Substitutions in a minibinder against a folate pathway kinase

The target was 2-amino-4-hydroxy-6-hydroxymethyldihydropteridine diphosphokinase from Actinomycetota.

Target sequence: MTRIAVGFGSNLGDRRAHLNAGLAALAGHARLIARSSLFESAPVGPVEQGPFLNAVAVFETDREPAAILSDLLAIELGRGRVREVRWGPRTLDLDLLLYGDRAVSDPGLTVPHAELTNRRFALEPLLEAWPDARLPDGTPLSAYLGAVADQEVDRIGSWYVGWWNLLRWRLRAAGRWLPGNPSGCGNPSGC

Starting minibinder sequence: SAELALLHFEVRVGGHAVAYMEREKEIRAKYGDGEEGQRELEKAWQKFLKDVAAAEARYKRDLRQ

Predicted complex (target, then binder):
Amino acid sequence: MTRIAVGFGSNLGDRRAHLNAGLAALAGHARLIARSSLFESAPVGPVEQGPFLNAVAVFETDREPAAILSDLLAIELGRGRVREVRWGPRTLDLDLLLYGDRAVSDPGLTVPHAELTNRRFALEPLLEAWPDARLPDGTPLSAYLGAVADQEVDRIGSWYVGWWNLLRWRLRAAGRWLPGNPSGCGNPSGC
Amino acid sequence: SAELALLHFEVRVGGHAVAYMEREKEIRAKYGDGEEGQRELEKAWQKFLKDVAAAEARYKRDLRQ
């Protein structure tokens, strides 16, 4: 089993729903270990668009990097990603950030992700979910936080807190309950 | 661990919840509030409950490990 980090992003439609759907889909292909909080950042590029929600999740997998990339692309397509504009609005972006301690540089597949150490919106959530993450050369990713500290990225809350409460309300109205506690140790804020 | 098992359960249910809410919106746009729309909404709700029940069963198995 290899530990991997995947970046999640959305700035179109119901951004949280897109992230949650992507997380659930990828968790069907790899074993989810941890996830970050939700972060908000400004869009990059010339197209006028709203802010991104960003997060990172950490998984374990026995699948090769190319197979993981194929899964990510399929999940993005299932969420109706529009590829007409390179920097345009995104329902869901999934990026393979790390694949254990391996470096891969194949056409269409670069891991660690080429911009990982240059983008606070990827680096900070990754380090929240995987504090001791390193580049393949052994350098701690935490060493790059200083270089991106002045990029504007806001931690806005737990991934799932608002969604979990909304789901609980709808199920209670239908006479159902869910296992676990919407507060206390069962709440995955920052897990 | 119990914490990881709960996380897996919540993620699975969260995905099913998104699918249900999107299907609900699709049905209301296509059928409005008529009788056929209500039948489609009930079918979507029953699928969601089945998916949640499967996630609960998986959660209980995970707790035993």

All structures and binding changes described here were computer predictions, not laboratory measurements.

The first design carried L4I in the binder's first helix, where Leu4 rested against target Ile33. Its predicted binding was on par with that of the starting sequence, which remained the working design. Ile4 met the same residue, as suited a similarly sized hydrophobe. Added contacts from binder Glu10 to target Tyr160 and binder Met21 to target Arg170 brought no evident benefit.

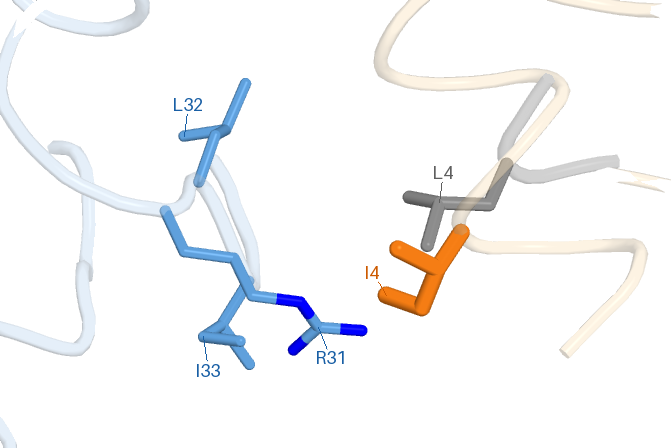
L4I beside target Arg31, Leu32 and Ile33, with the old side chain gray, the new one orange and target residues blue. Each close-up shows one of several predicted models, with close polar atoms joined by dashes; some don't hold up in repeat predictions, and the text doesn't count them.

The next design paired A17G with L49D. Binder Ala17 lay against target Trp163 and Leu167, and Leu49, in the second helix, against target Arg176. Predicted affinity went down. Gly17 only grazed Leu167, and Asp49 had no lasting partner. Lost packing or glycine's poor helix propensity could have been responsible, but the substitutions were not tested separately.

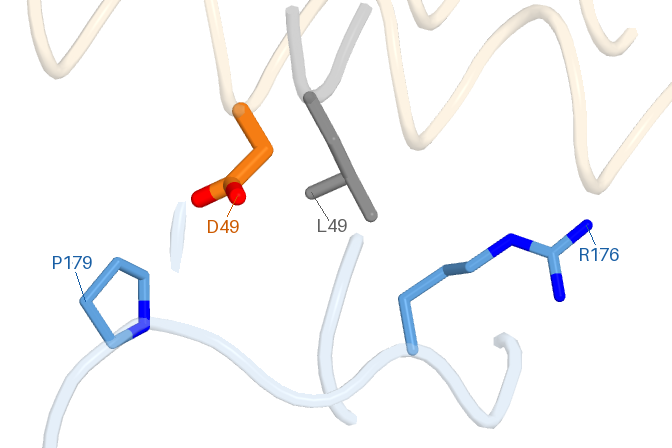
L49D with target Arg176 and Pro179.

E24R reversed the charge of a first-helix residue that had no regular contact with the target. The modelled complex appeared far less stable than the working design's, and the binder could not be placed reliably. Repulsion from nearby target Arg170 was one possible cause.

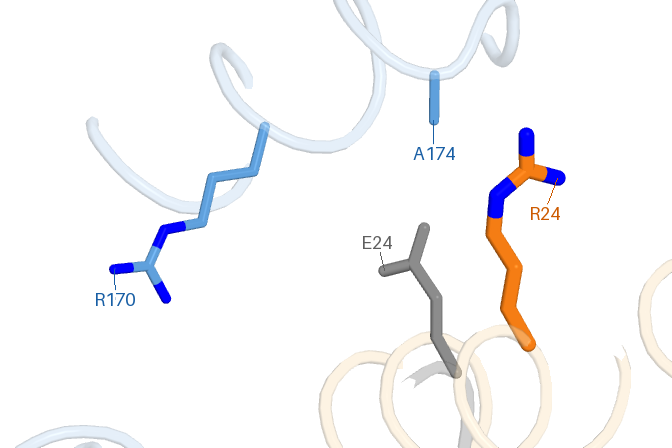
E24R with target Arg170 and Ala174.

L4W put an aromatic ring in place of the leucine touching target Ile33. This variant's predicted binding was much weaker, and no trustworthy arrangement of the complex emerged. Since isoleucine had been tolerated, tryptophan was probably too bulky beside this target strand.

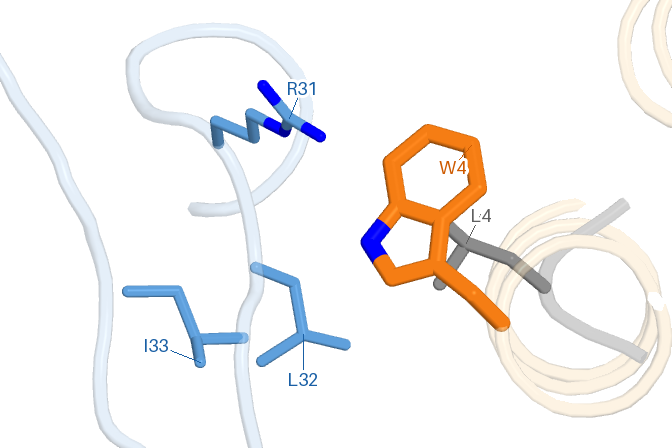
L4W with target Arg31, Leu32 and Ile33.

Another design combined L4I, at the contact with target Ile33, and G14A, where the first helix only brushed target Trp163. Predicted affinity went up, and this became the working design. Ile4 kept its partner, Ala14 settled against target Asn20 and Tyr160, and binder Trp45 added a contact with target Arg170. Because L4I alone had been neutral, G14A was the likely source of the gain, its methyl group perhaps filling a small gap and steadying the helix.

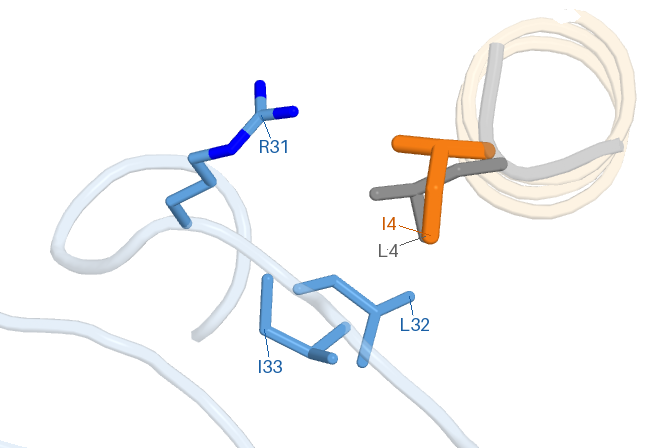
L4I with target Arg31, Leu32 and Ile33.

Y20F and F48Y together removed a hydroxyl from one binder ring and added one to another. Tyr20 had hydrogen-bonded to target Arg170, while Phe48 lay against target Leu167 and Leu171. With both substitutions, the predicted complex appeared much less stable and had no dependable geometry. Losing the hydrogen bond, pushing a polar group among leucines, or both might have explained this.

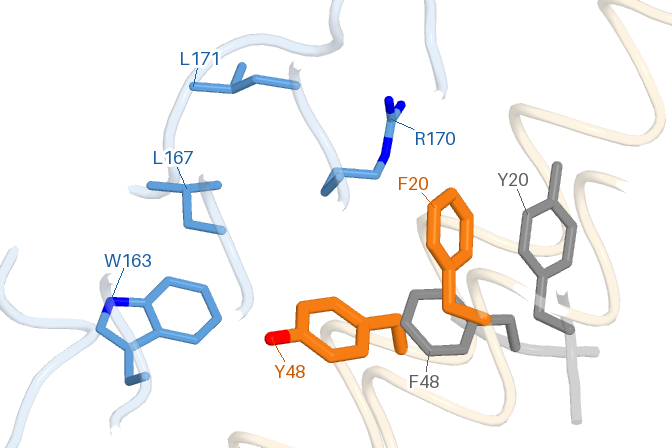
Y20F and F48Y with target Trp163, Leu167, Arg170 and Leu171.

A17R replaced the small binder side chain then resting on target Leu167. Binding was predicted to be far weaker than the working design's, and the binder's placement was uncertain. A long, charged side chain probably could not fit against this hydrophobic stretch of target helix.

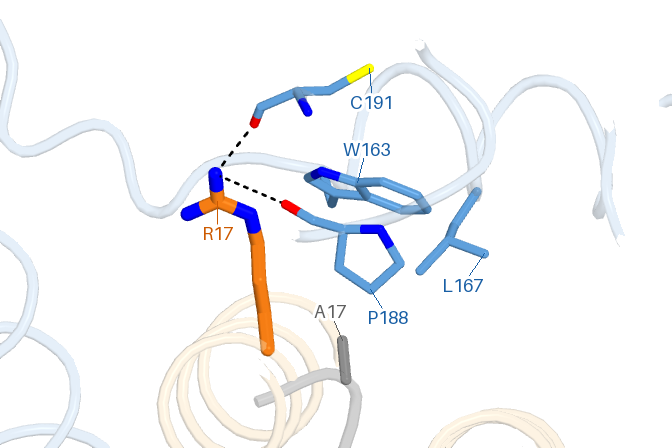
A17R with target Trp163, Leu167, Pro188 and Cys191.

E22D shortened the first-helix residue that formed a salt bridge with target Arg79. Predicted affinity rose, and the substitution joined L4I and G14A in the working design. Asp22 preserved the bridge, binder Val13 gained contact with target Trp164, and Ile4 left target Ile33. The shorter acid may have held the charge pair with less freedom or seated the helix better, though the contacts did not settle why.

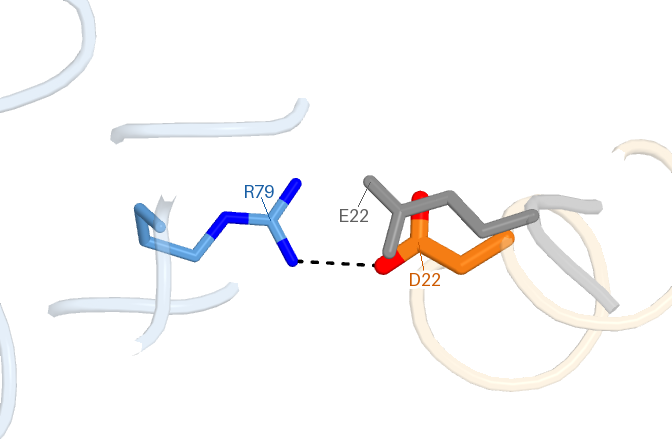
E22D with target Arg79.

The following design carried E3D and A14M. Binder Glu3 had no persistent partner, whereas Ala14 sat against target Asn20 and Tyr160. The modelled complex appeared far less stable. Asp3 stayed free, and Met14 additionally reached target Leu23 and Trp163. Other contacts formed near the helix's start, but binder Val18 lost target Ala17 and Trp163, and binder Trp45 lost target Arg170. Methionine plausibly wedged the helix away, although a contribution from E3D could not be excluded.

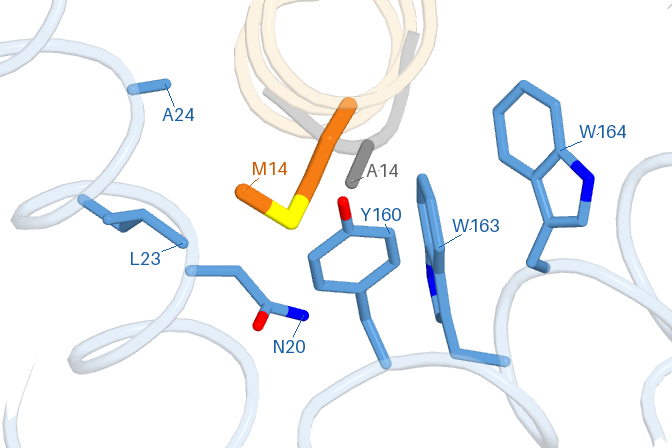
A14M with target Asn20, Leu23, Ala24, Tyr160, Trp163 and Trp164.

L7K was tried together with E24R. Binder Leu7 was nestled against target Leu32, Ala34 and Arg35, and Glu24 only skimmed target Arg170. Predicted binding was much weaker, with no reliable docking arrangement. Both substitutions put positive charge near target arginines, but E24R had already been very damaging alone, so the effect of Lys7 remained unknown.

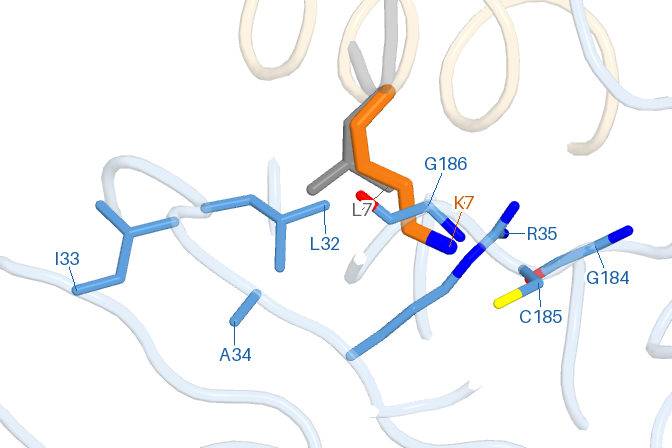
L7K, laid onto the earlier design's pose, with target Leu32, Ile33, Ala34 and Arg35.

V11T introduced a hydroxyl where binder Val11 touched target Leu23, Ala24 and Leu32. Predicted affinity stayed about the same, and the working design was retained. Thr11 kept those partners, suggesting that its valine-like branched shape was enough to offset the added polarity.

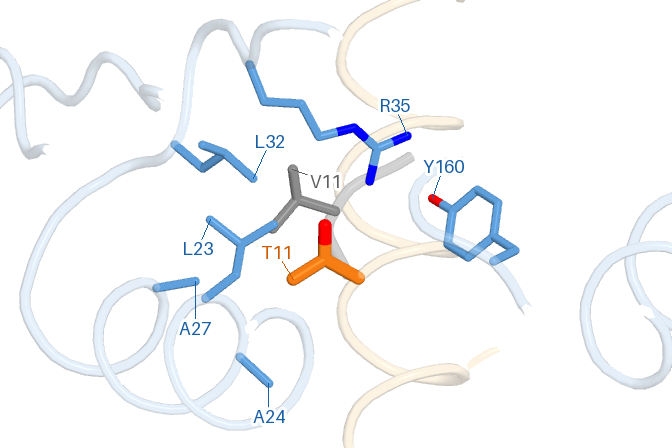
V11T with target Leu23, Ala24, Ala27, Leu32, Arg35 and Tyr160.

H16L and A17V changed neighbors in the first helix. His16 made no sustained target contact, and binder Ala17 lay against target Trp163 and Leu167. The predicted complex appeared about as stable as before, and neither substitution was kept. Leu16 stayed clear of the target, while Val17 held alanine's partners. However, binder Val18 and Met21 lost target Trp163, and binder Phe48 lost target Leu171, so the extra bulk seemed to fit at some cost to surrounding packing.

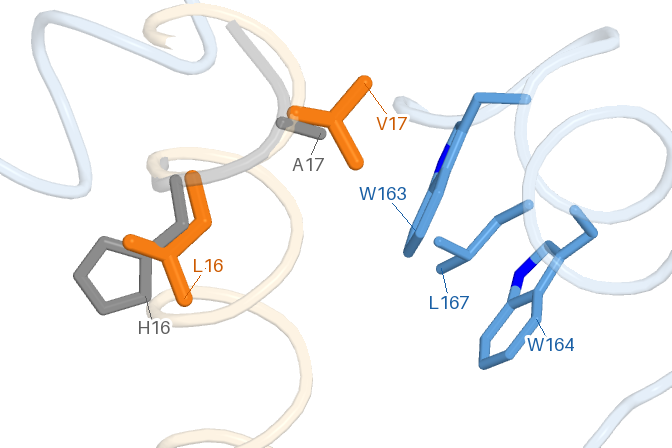
A17V and H16L with target Trp163, Trp164 and Leu167.

A14Y placed a large ring where binder Ala14 met target Asn20 and Tyr160. Its predicted binding was far weaker than the working design's. Tyr14 hydrogen-bonded to the backbone of target Ala17 and touched target Asn20, Ala21, Ala24, Val161 and Trp163. Yet the binder shifted, pulling its Val11 off target Leu32 and its Val18 off target Ala17 and Trp163. As with methionine, a large residue apparently gained contacts at its neighbors' expense.

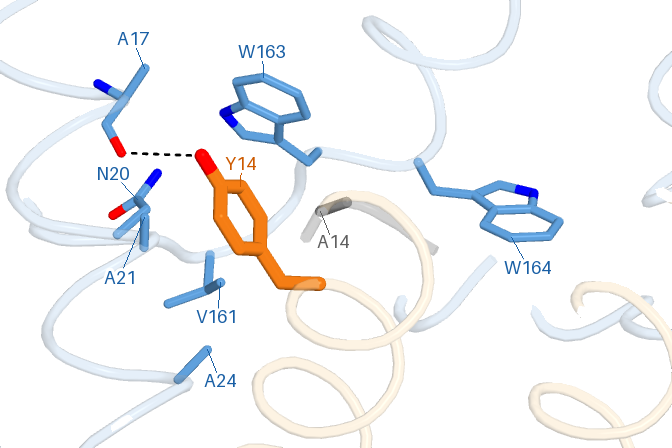
A14Y with target Ala17, Asn20, Ala21, Ala24, Val161, Trp163 and Trp164.

E10F came with E56Q. Binder Glu10 formed a salt bridge with target Arg35, while Glu56, in the second helix, had no consistent partner. Predicted affinity fell sharply. The binder moved, with Phe10 against target Tyr160, Trp164 and Pro188, and Gln56 just reaching target Pro179. Aromatic packing may have been a poor exchange for the salt bridge, though neither substitution was tested alone.

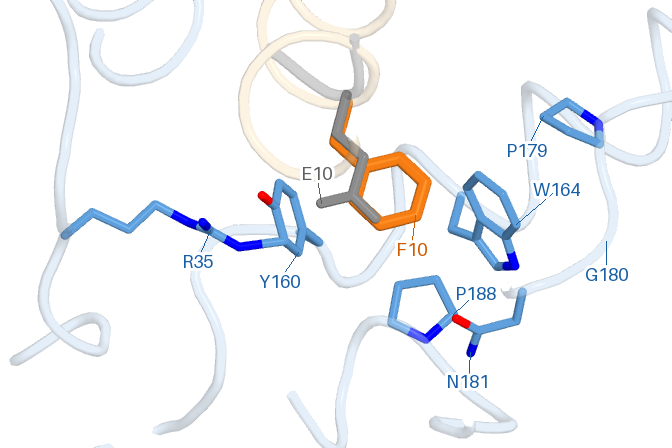
E10F with target Arg35, Tyr160, Trp164 and Pro188.

L49E put an acid where binder Leu49 by then only grazed target Leu171. The modelled complex appeared as stable as that of the working design, which stayed in place. The binder repositioned and Glu49 found no regular partner, suggesting that the leucine had contributed little.

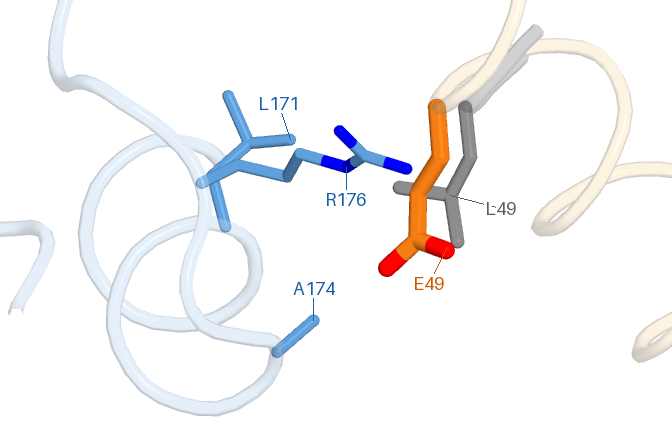
L49E with target Leu171, Ala174 and Arg176.

E56I made binder position 56, which lacked a stable target contact, hydrophobic. Predicted binding was on par with the working design's, and the substitution was not adopted. Ile56 brushed target Trp177 and Leu178, probably too lightly to help.

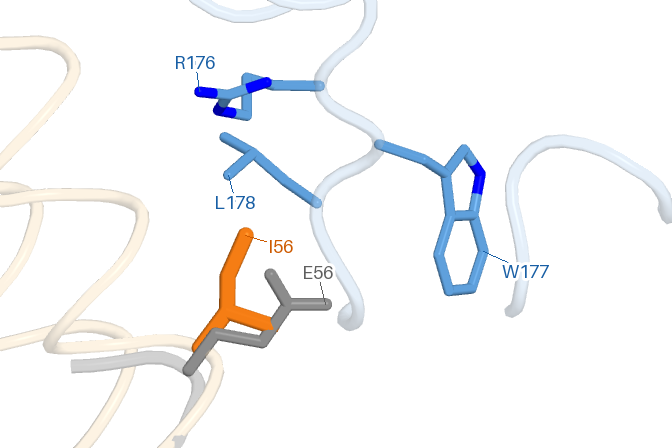
E56I with target Arg176, Trp177 and Leu178.

A further design joined E3Y and L7V. Binder Glu3 had no lasting contact, while Leu7 rested on target Leu32, Ala34 and Arg35. Predicted affinity went down. Tyr3 found no partner, and Val7 only skimmed Leu32 and Arg35. The binder shifted, and although its Ile4 regained target Ile33, its Val11, Val18 and Trp45 lost target Leu32, Trp163 and Arg170, respectively. Valine was probably too short to reach the strand properly, though E3Y might have shared in the loss.

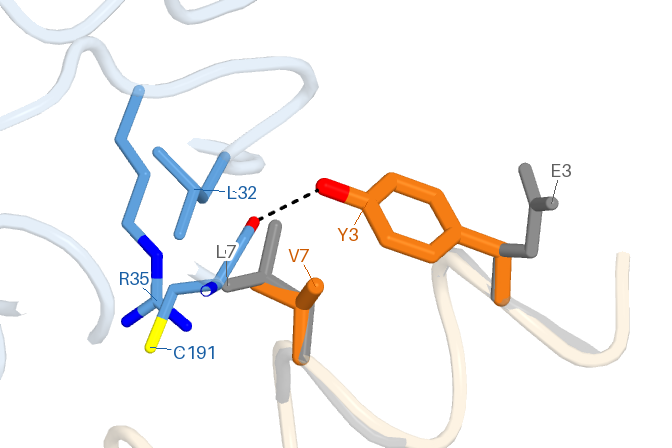
L7V and E3Y, with the old binder laid onto the new pose, beside target Leu32, Arg35 and Cys191.

The best design overall carried L4I, G14A and E22D. Its interface was modelled with confidence, and its predicted binding was far better than the starting design's.

Final sequence: SAEIALLHFEVRVAGHAVAYMDREKEIRAKYGDGEEGQRELEKAWQKFLKDVAAAEARYKRDLRQ

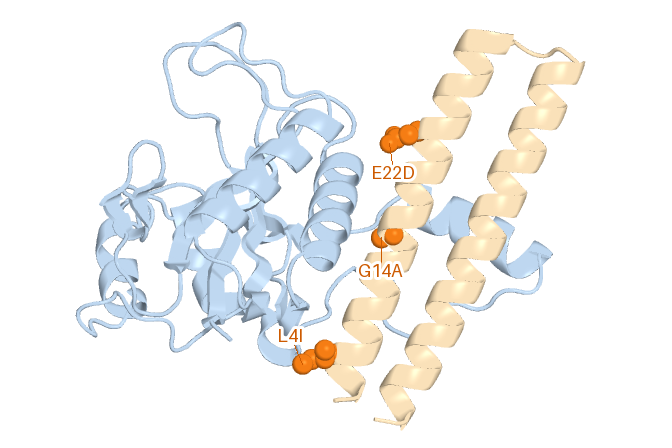
The whole final complex, with the target pale blue, the binder pale orange and the side chains that differ from the start as orange spheres.

The predictions favored a closely fitting first helix. Binder position 14 suited alanine against target Asn20 and Tyr160, and position 17 took a small hydrophobe against target Trp163 and Leu167. Position 11 accepted valine or threonine against target Leu23, Ala24 and Leu32, and leucine at position 7 appeared to have the reach for target Leu32, Ala34 and Arg35. Binder Val13, Val18 and Met21 covered the target's Trp163 and Trp164 patch, while Trp45 and Phe48 of the second helix lay over the target helix bearing Leu167 and Leu171.

Around this packing, the favored designs paired binder Glu10 with target Arg35, an acid at position 22 (preferably aspartate) with target Arg79, and binder Tyr20 with target Arg170. Binder His8 hydrogen-bonded to the backbone of target Leu32. Binder positions 16, 49 and 56 seemed more forgiving. The predictions argued against tryptophan at binder position 4, bulky residues at 14 and arginine at 17 or 24. Less certainly, because these substitutions came in pairs, they also disfavored shortening Leu7, removing Glu10's charge and exchanging the ring types at 20 and 48.